Student: The target is an AlpA family transcriptional regulator from Rhodobacterales: MVEKTEKYRTFAEVASRYHTSRSTIYRWLSDPVARFPRPFRIGHRCLWRSADLDAFDEGFHQQSEGSSK

The starting binder is an antibody Fv: VH: EVQLVESGGGLVKPGGSLKLSCAASGFNISEGAMSWVRQTPEKRLEWVAMIRRDGSKKYYPDSVKGRFTISRDNAKNTLYLQMSSLRSEDTAMYYCARQLLLGNGAYWGQGTLVTVSA VL: DIQMTQSPASQSASLGESVTITCLASQTVSYYLAWYQQKPGKSPQLLIYAASRLADGVPSRFSGSGSGTKFSFKISSLQAEDFVSYYCQQYFRLPGTFGGGTKLEIK

In silico complex, binder last:
Amino acid sequence: MVEKTEKYRTFAEVASRYHTSRSTIYRWLSDPVARFPRPFRIGHRCLWRSADLDAFDEGFHQQSEGSSK
Amino acid sequence: EVQLVESGGGLVKPGGSLKLSCAASGFNISEGAMSWVRQTPEKRLEWVAMIRRDGSKKYYPDSVKGRFTISRDNAKNTLYLQMSSLRSEDTAMYYCARQLLLGNGAYWGQGTLVTVSA
Amino acid sequence: DIQMTQSPASQSASLGESVTITCLASQTVSYYLAWYQQKPGKSPQLLIYAASRLADGVPSRFSGSGSGTKFSFKISSLQAEDFVSYYCQQYFRLPGTFGGGTKLEIK
């Protein structure tokens, strides 16, 4: 069965995806070397685009654009 | 507890084929990219494949491109490496890995040995 | 491919001493460099990422520094369990290449 792709991920889902804590995610967001994707808000919640997380997982190894600034 | 358990290694003749499996527990492989990394008898570490979480993109170095195919079955929480046209230089311990290099995101299995010899 | 030259290939030291291991990249890898420890019969375990960040649970006697093409890894106050092998890996560009390794031996 093809896995359903969610468009957005919650903070809890991101923490689960990277097997880490909320405090670690905040640390990554504040660390420019980590280049962790920025969330946005809808209402009171922080959300990430799934596509940004997928690109981040792979762009670590393939990023040629934006890596020189 | 996160575990990655590789299987399917063994002795194979040059030109032969072998399919490796990696069973994951303690996390869902559908959450991110997965990789295979091998260690030669000379102890050199070599990355050999990576696959996107939904399987829609796969990446290989030139040394194995066209001979190796990475795949995943997210419903079974299992990663695969299909190897064909094997050469003696493919002899190595093959590790299944999740290489999210941001702290806790790097997990490796125990490895499965592939020996390619006449 | 980006070549990683790791030195020394082996190093002898005594308990309580400090050692430094170096990796040189053939072209810039910015800060995208990791250090791994590998105990005999085990898979590599991440110690340092982003050149200088300790992975969770890694003792503070391990440290890393550098950017661009030259990177250093240091173990201060060597413990008995530290006399194993160490590898660097660049993850700036595929293929994510590894250094040749350093075997640390007790004197």
């Amino acid at each position: 069965m093809v896995e359903k792709t969610e468009k957005y991920r919650t903070f809890a889902e991101v923490a689960s995806r990277y097997h880490t804590s909320r405090s670690t995610i905040y640390r990554w967001l504040s660390d420019p070397v980590a280049r962790f994707p920025r969330p946005f808000r809808i209402g009171h919640r922080c959300l990430w685009r799934s596509a940004d997380l997928d690109a981040f997982d792979e762009g670590f190894h393939q990023q040629s654009e934006g890596s020189s600034k | 507890e996160v575990q990655l358990v590789e299987s399917g290694g063994g002795l194979v003749k040059p030109g032969g084929s072998l399919k490796l499996s990696c069973a994951a527990s303690g996390f869902n492989i559908s959450e991110g990219a997965m990789s295979w990394v091998r260690q030669t008898p000379e102890k050199r570490l070599e990355w050999v494949a990576m696959i996107r979480r939904d399987g829609s993109k796969k990446y290989y170095p030139d040394s194995v491109k066209g001979r190796f195919t990475i795949s995943r079955d997210n419903a079974k929480n299992t990663l695969y490496l299909q190897m064909s046209s094997l050469r003696s230089e493919d002899t190595a311990m093959y590790y299944c890995a999740r290489q999210l290099l941001l702290g806790n995101g790097a997990y490796w299995g125990q490895g499965t040995l592939v020996t390619v010899s006449a | 491919d980006i070549q990683m030259t790791q030195s020394p290939a082996s190093q002898s030291a005594s308990l309580g001493e400090s050692v430094t291991i170096t990796c040189l990249a053939s072209q810039t890898v910015s800060y995208y460099l990791a250090w791994y420890q590998q105990k005999p019969g085990k898979s590599p375990q991440l110690l340092i990422y982003a050149a200088s960040r300790l992975a969770d649970g890694v003792p503070s006697r391990f440290s890393g520094s550098g950017s661009g093409t030259k990177f250093s890894f240091k173990i201060s106050s060597l413990q008995a369990e530290d006399f194993v092998s160490y590898y660097c890996q660049q993850y700036f560009r595929l293929p994510g290449t590894f250094g040749g390794g350093t075997k640390l031996e007790i004197k």

How does it sit?

Tutor: It has no reliable placement on the target. All structures and binding effects here are predictions, not experimental findings. HC and LC mark the binder's heavy and light chains, each numbered sequentially, and the template is the best design so far.

Student: What do HC L102G, LC D56L and LC L94F do?

Tutor: Computed binding stays about level, so the template is unchanged. The replacements remove a side chain from CDR-H3, take a charge from CDR-L2 and add a ring to CDR-L3. The placement remains uncertain, leaving no contacts to interpret.

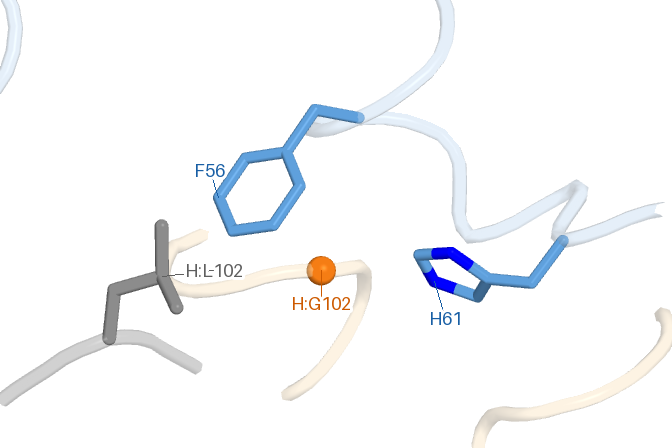
HC L102G near target Phe56 and His61, with the old binder laid onto the new pose (old side chain gray, new orange, target residues blue). Here and below, any dashes link polar atoms that lie close in one sampled model; only those that persist from model to model count as bonds in the text.

Student: And HC E31R and G105P with LC L94Y?

Tutor: Computed binding goes down, and the mutant is dropped. It reverses a CDR-H1 charge, restricts the CDR-H3 backbone and puts an aromatic in CDR-L3, but without a dependable pose the cause is unclear.

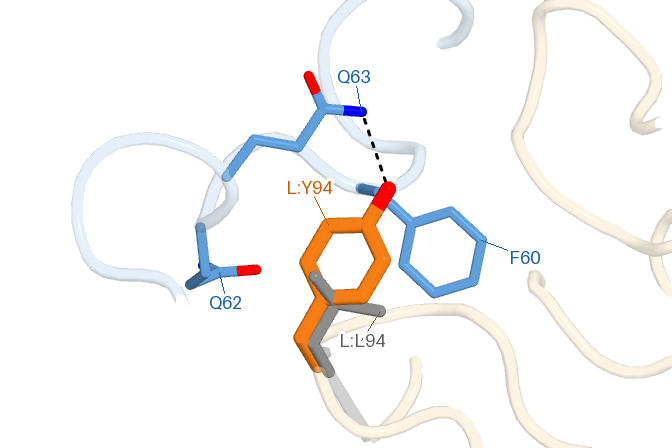
LC L94Y near target Phe60, Gln62 and Gln63, with the old binder laid onto the new pose.

Student: What about HC L100I and L102I with LC Y31N?

Tutor: They are predicted to improve binding, and this mutant becomes the template. A defined pose emerges. In CDR-H3, HC Ile100 rests against target Tyr18 and Asp57, while HC Ile102 nestles among target Trp28, Phe36 and Phe56. In CDR-L1, LC Asn31 hydrogen-bonds to the backbone of target Val33. Isoleucine branches nearer the backbone than leucine and may fit these aromatics better, though no single replacement can take the credit.

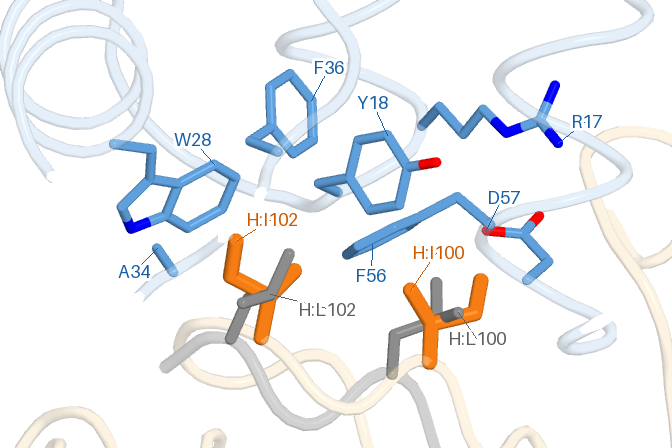
HC L100I and L102I with target Tyr18, Trp28, Phe36, Phe56 and Asp57.

Student: How do HC N104K and LC Y91H fare?

Tutor: Computed binding goes up, and both are kept. In CDR-L3, LC Tyr91 only grazes target Gly59, whereas histidine hydrogen-bonds to its backbone. LC Tyr32 also gains packing against target Gly59 and Phe60. In CDR-H3, HC Asn104 has no lasting contact and lysine merely brushes target His19, so the smaller polar ring seems the likelier contributor.

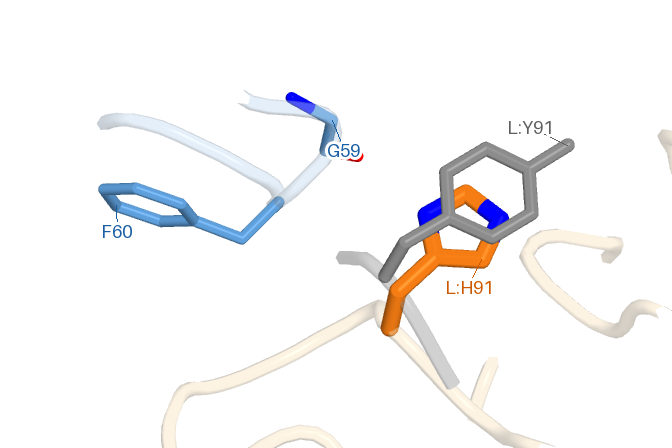
LC Y91H beside target Gly59 and Phe60.

Student: What happens with HC A106P and LC L94I?

Tutor: The pair is predicted to improve binding and joins the template. LC Ile94 keeps leucine's contact with target Phe60 and adds packing and a backbone hydrogen bond to target Gln62, although HC Tyr59 loses touch with target Phe60. Neither residue at HC position 106 steadily meets the target, so any help from proline may come from stiffening CDR-H3.

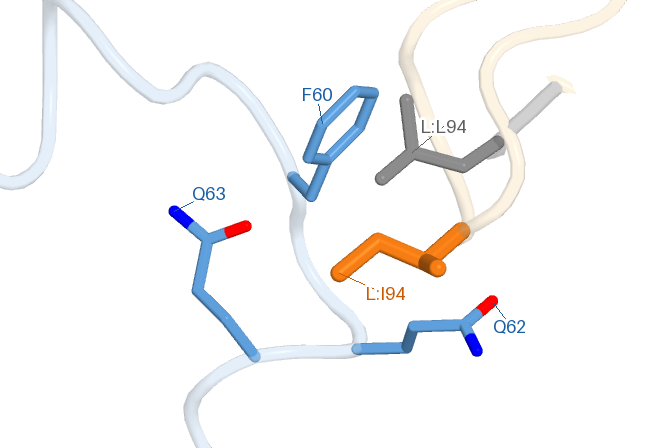
LC L94I with target Phe60, Gln62 and Gln63.

Student: And HC R52F with LC G96S?

Tutor: Computed binding goes down sharply, so neither is kept. In CDR-H2, HC Arg52 forms a salt bridge with target Glu58. Phenylalanine lies against that acid without balancing its charge, a plausible cost, and the hydrogen bond from HC Tyr59 to it disappears. In CDR-L3, LC Ser96 loses glycine's faint contact with target Phe60.

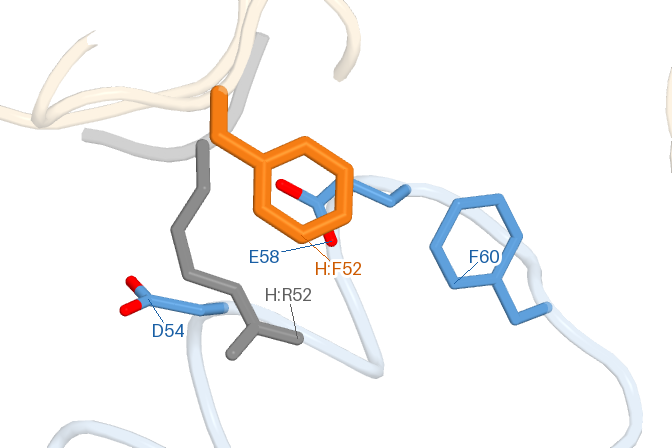
HC R52F with target Asp54, Glu58 and Phe60.

Student: What comes of HC Y59R and I102R?

Tutor: They are predicted to impair binding severely, and the template stands. HC Tyr59, in CDR-H2, packs against and hydrogen-bonds to target Glu58, while HC Ile102 occupies the aromatic patch. With the arginines, no reliable pose remains. Burying a charge in that patch is probably costly, but losing the tyrosine may matter too.

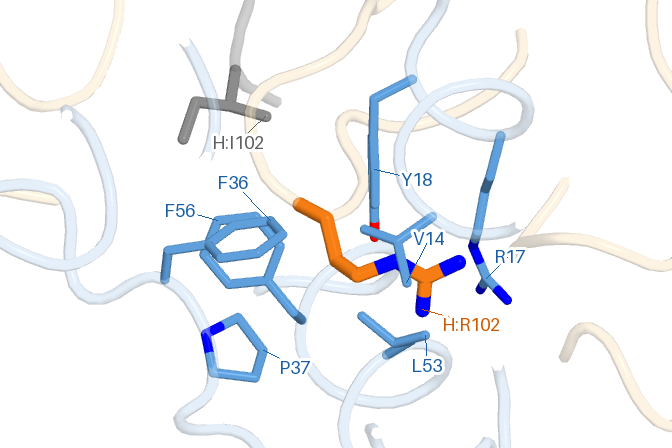
HC I102R laid onto the earlier design's pose, near target Tyr18, Phe36 and Phe56.

Student: How about HC D54P, R98A and L101F?

Tutor: Computed binding goes far down, and the mutant is set aside. Its placement becomes uncertain. Alanine cannot keep the salt bridge from HC Arg98, in CDR-H3, to target Asp57. Phenylalanine may crowd the spot where HC Leu101 skims target Phe56 through Gly59. HC Asp54 has no stable contact, but proline could distort CDR-H2.

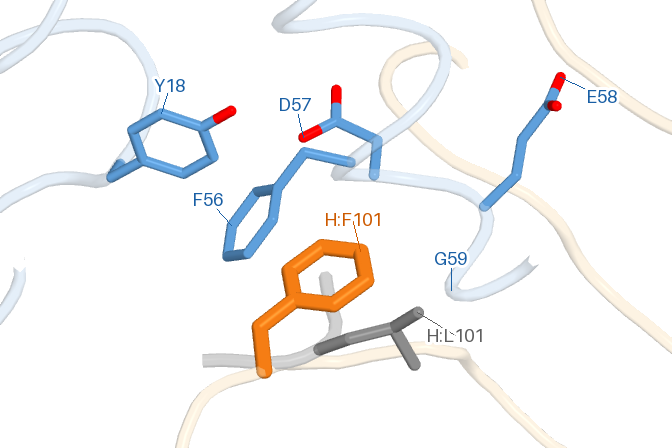
HC L101F near target Tyr18 and Phe56 through Gly59.

Student: What do HC R53T, D54N and G55P do?

Tutor: These CDR-H2 replacements are predicted to impair binding and are dropped. HC Arg53 forms a salt bridge with target Asp54 but lies near the like charges of target Arg9 and Arg17. Threonine trades this for a hydrogen bond to the same aspartate. The other replaced positions make no steady contact before or after. Despite new packing elsewhere, HC Tyr59 loses its hold on target Glu58, perhaps because the loop changes shape.

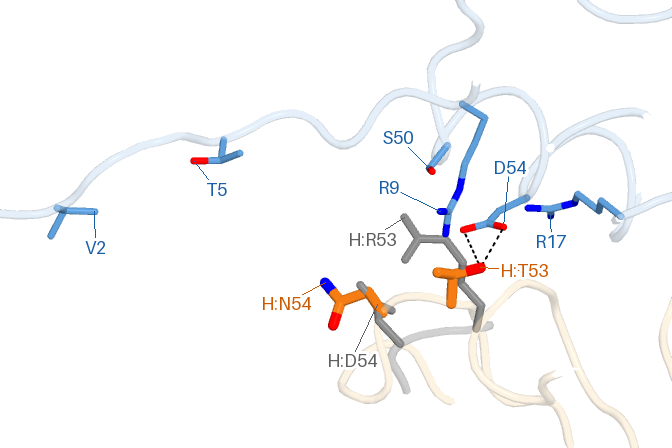
HC R53T and D54N with target Arg9, Arg17 and Asp54.

Student: And HC Q99D with LC R53N?

Tutor: Computed binding goes down steeply, leaving the template as it is. The mutant has no dependable pose. HC Gln99, in CDR-H3, lightly touches target Asp57, so an acid there may be repelled. In CDR-L2, LC Arg53 lies against target Asp31 and Val33 and forms a salt bridge with the aspartate, which neutral asparagine cannot do.

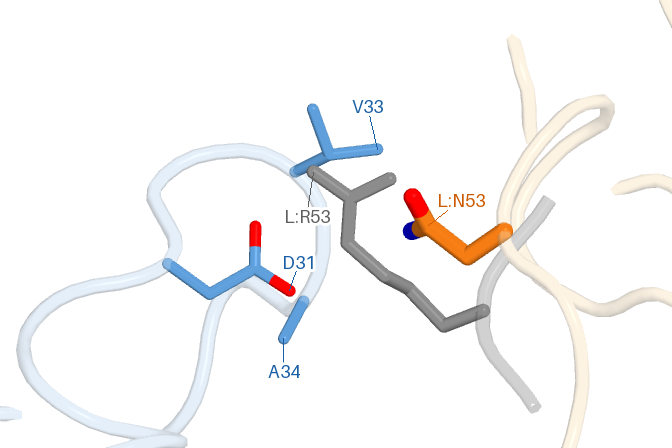
LC R53N with target Asp31, Val33 and Ala34.

Student: What about HC I102M with LC R53H?

Tutor: This mutant is predicted to impair binding greatly and is discarded. Again the pose is unresolved. Flexible methionine may fit the aromatic patch less snugly than isoleucine, and histidine, shorter than arginine and mostly neutral, is probably a poorer partner for target Asp31.

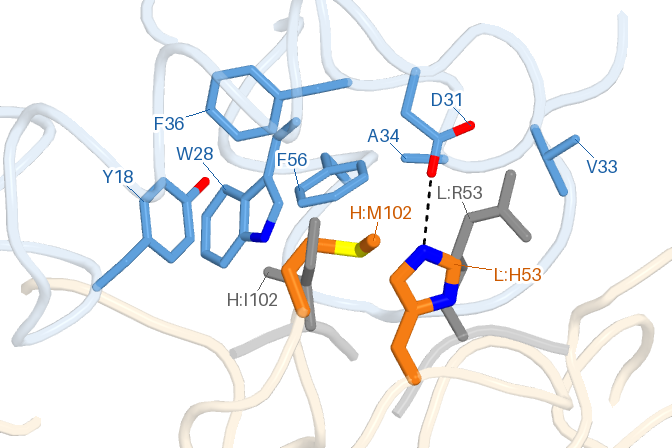
HC I102M and LC R53H with target Trp28, Asp31, Val33, Phe36 and Phe56.

Student: How do HC R53S and LC H91Y fare?

Tutor: Computed binding is essentially unchanged, and the template stays. HC Ser53 swaps arginine's salt bridge and nearby like charges for a hydrogen bond to target Asp54. LC His91 leans on target Phe60 in this template, while tyrosine bonds to it backbone to backbone. HC Ile100 gains packing against target Tyr18. The effects could be small or could cancel.

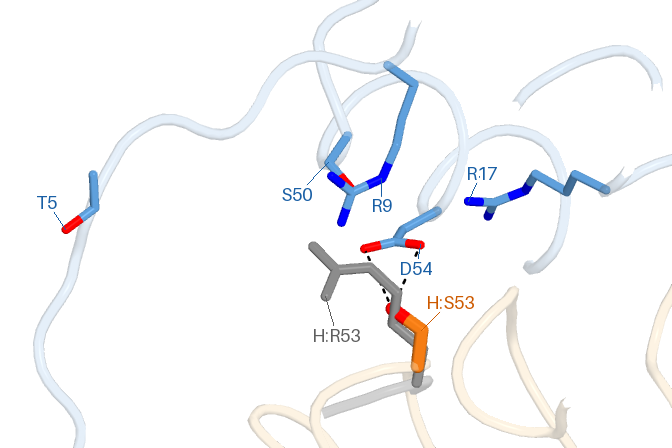
HC R53S with target Arg9, Arg17 and Asp54.

Student: And HC R53S with HC R98K and LC G96A?

Tutor: Computed binding goes up, making this the template. HC Ser53 again hydrogen-bonds to target Asp54. HC Arg98 pairs with target Asp57 but sits near target Arg17; lysine instead hydrogen-bonds to that arginine's backbone and to target His19. HC Val2 gains contact with target His19, and HC Tyr59 with target Phe60, which LC Ala96 no longer brushes. Less repulsion around target Arg17 may help, even though HC Asp54 now approaches target Asp54, but the contributions are not separated.

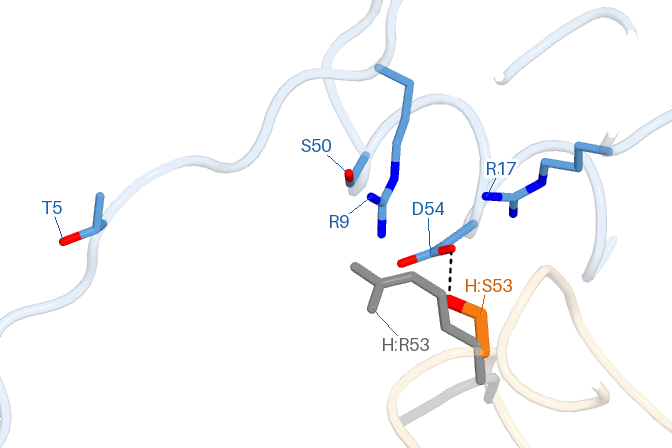
HC R53S near target Thr5, Arg9, Arg17, Ser50 and Asp54.

Student: What happens with HC R52Y and LC R53V?

Tutor: They are predicted to impair binding heavily, so neither stays. HC Tyr52 still touches target Asp54, and LC Val53 still touches target Val33, but the salt bridges to target Glu58 and Asp31 vanish. HC Tyr59 also lets go of target Glu58. New hydrogen bonds elsewhere apparently cannot compensate.

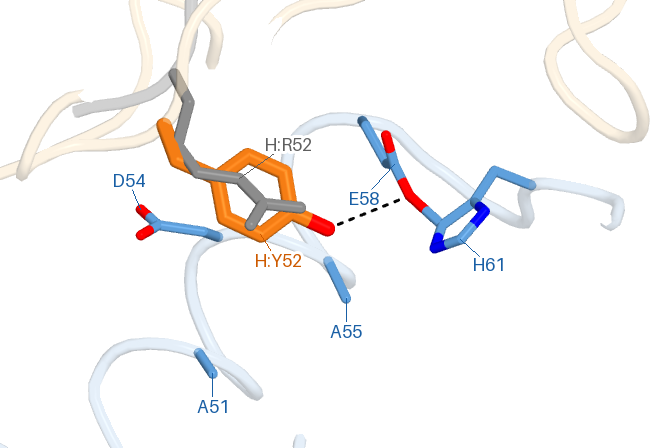
HC R52Y with target Asp54, Glu58 and His61.

Student: And HC Y59L with HC I100L?

Tutor: Computed binding goes down, and the template holds. Lacking tyrosine's ring and hydroxyl, HC Leu59 loses target Glu58 and only grazes target Phe60. HC Val2 also parts from target His19. HC Leu100 meets target Tyr18 as isoleucine does, so the missing tyrosine looks the likelier cause.

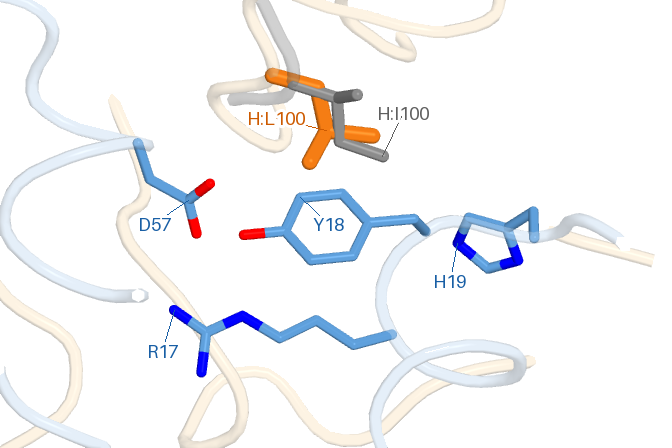
HC I100L with target Arg17, Tyr18, His19 and Asp57.

Student: What about HC R52Y and I102Y with LC Y49K?

Tutor: Computed binding goes down by a wide margin, and the mutant is not kept. It cannot be placed reliably. HC Tyr52 lacks the charge to pair with target Glu58, HC Tyr102 may overfill the aromatic patch, and lysine removes the framework ring of LC Tyr49 from target Ala34.

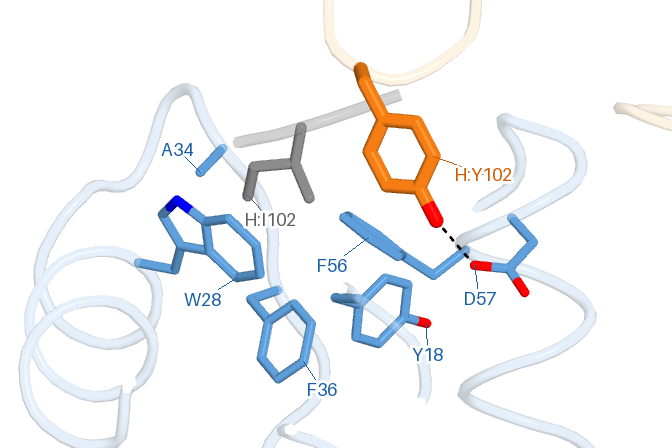
HC I102Y among target Tyr18, Trp28, Phe36 and Phe56.

Student: Which design comes out best?

Tutor: The one carrying HC R53S, R98K, L100I, L102I, N104K and A106P with LC Y31N, Y91H, L94I and G96A: VH: EVQLVESGGGLVKPGGSLKLSCAASGFNISEGAMSWVRQTPEKRLEWVAMIRSDGSKKYYPDSVKGRFTISRDNAKNTLYLQMSSLRSEDTAMYYCAKQILIGKGPYWGQGTLVTVSA VL: DIQMTQSPASQSASLGESVTITCLASQTVSNYLAWYQQKPGKSPQLLIYAASRLADGVPSRFSGSGSGTKFSFKISSLQAEDFVSYYCQQHFRIPATFGGGTKLEIK

Its predicted binding is far better than the starting design's, and its interface is confidently modelled.

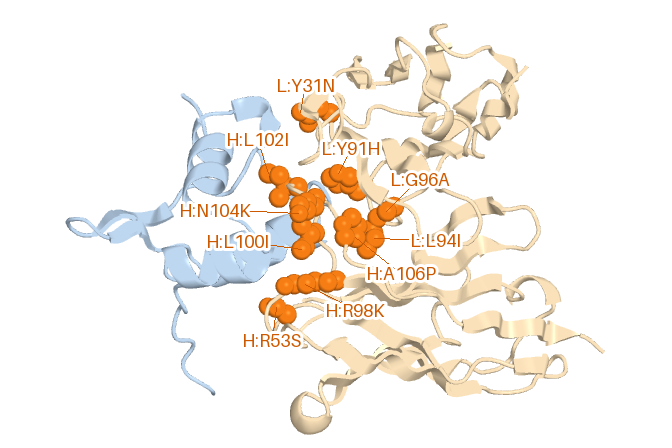
The whole final complex, with the target pale blue, the binder pale orange and side chains that differ from the start as orange spheres.

Student: So what does this target want from a binder?

Tutor: The predictions favor compact, branched hydrophobic residues in CDR-H3: HC Ile102 against target Trp28 and Phe56, and HC Ile100 against target Tyr18. Around them, they favor arginines facing acids, HC Arg52 with target Glu58 and LC Arg53 with target Asp31, plus the ring and hydroxyl of HC Tyr59 at target Glu58.

Hydrogen bonds come from HC Ser53 to target Asp54, HC Lys98 to target Arg17 and His19, and LC His91 to target Gly59. LC Tyr32, Phe92 and Ile94 supply packing along target Gly59 through His61.

The predictions disfavor mutants that remove HC Arg52, HC Tyr59 or LC Arg53, or put a charged, flexible or bulky side chain at HC position 102. Because the replacements come in groups, each positional preference remains an inference.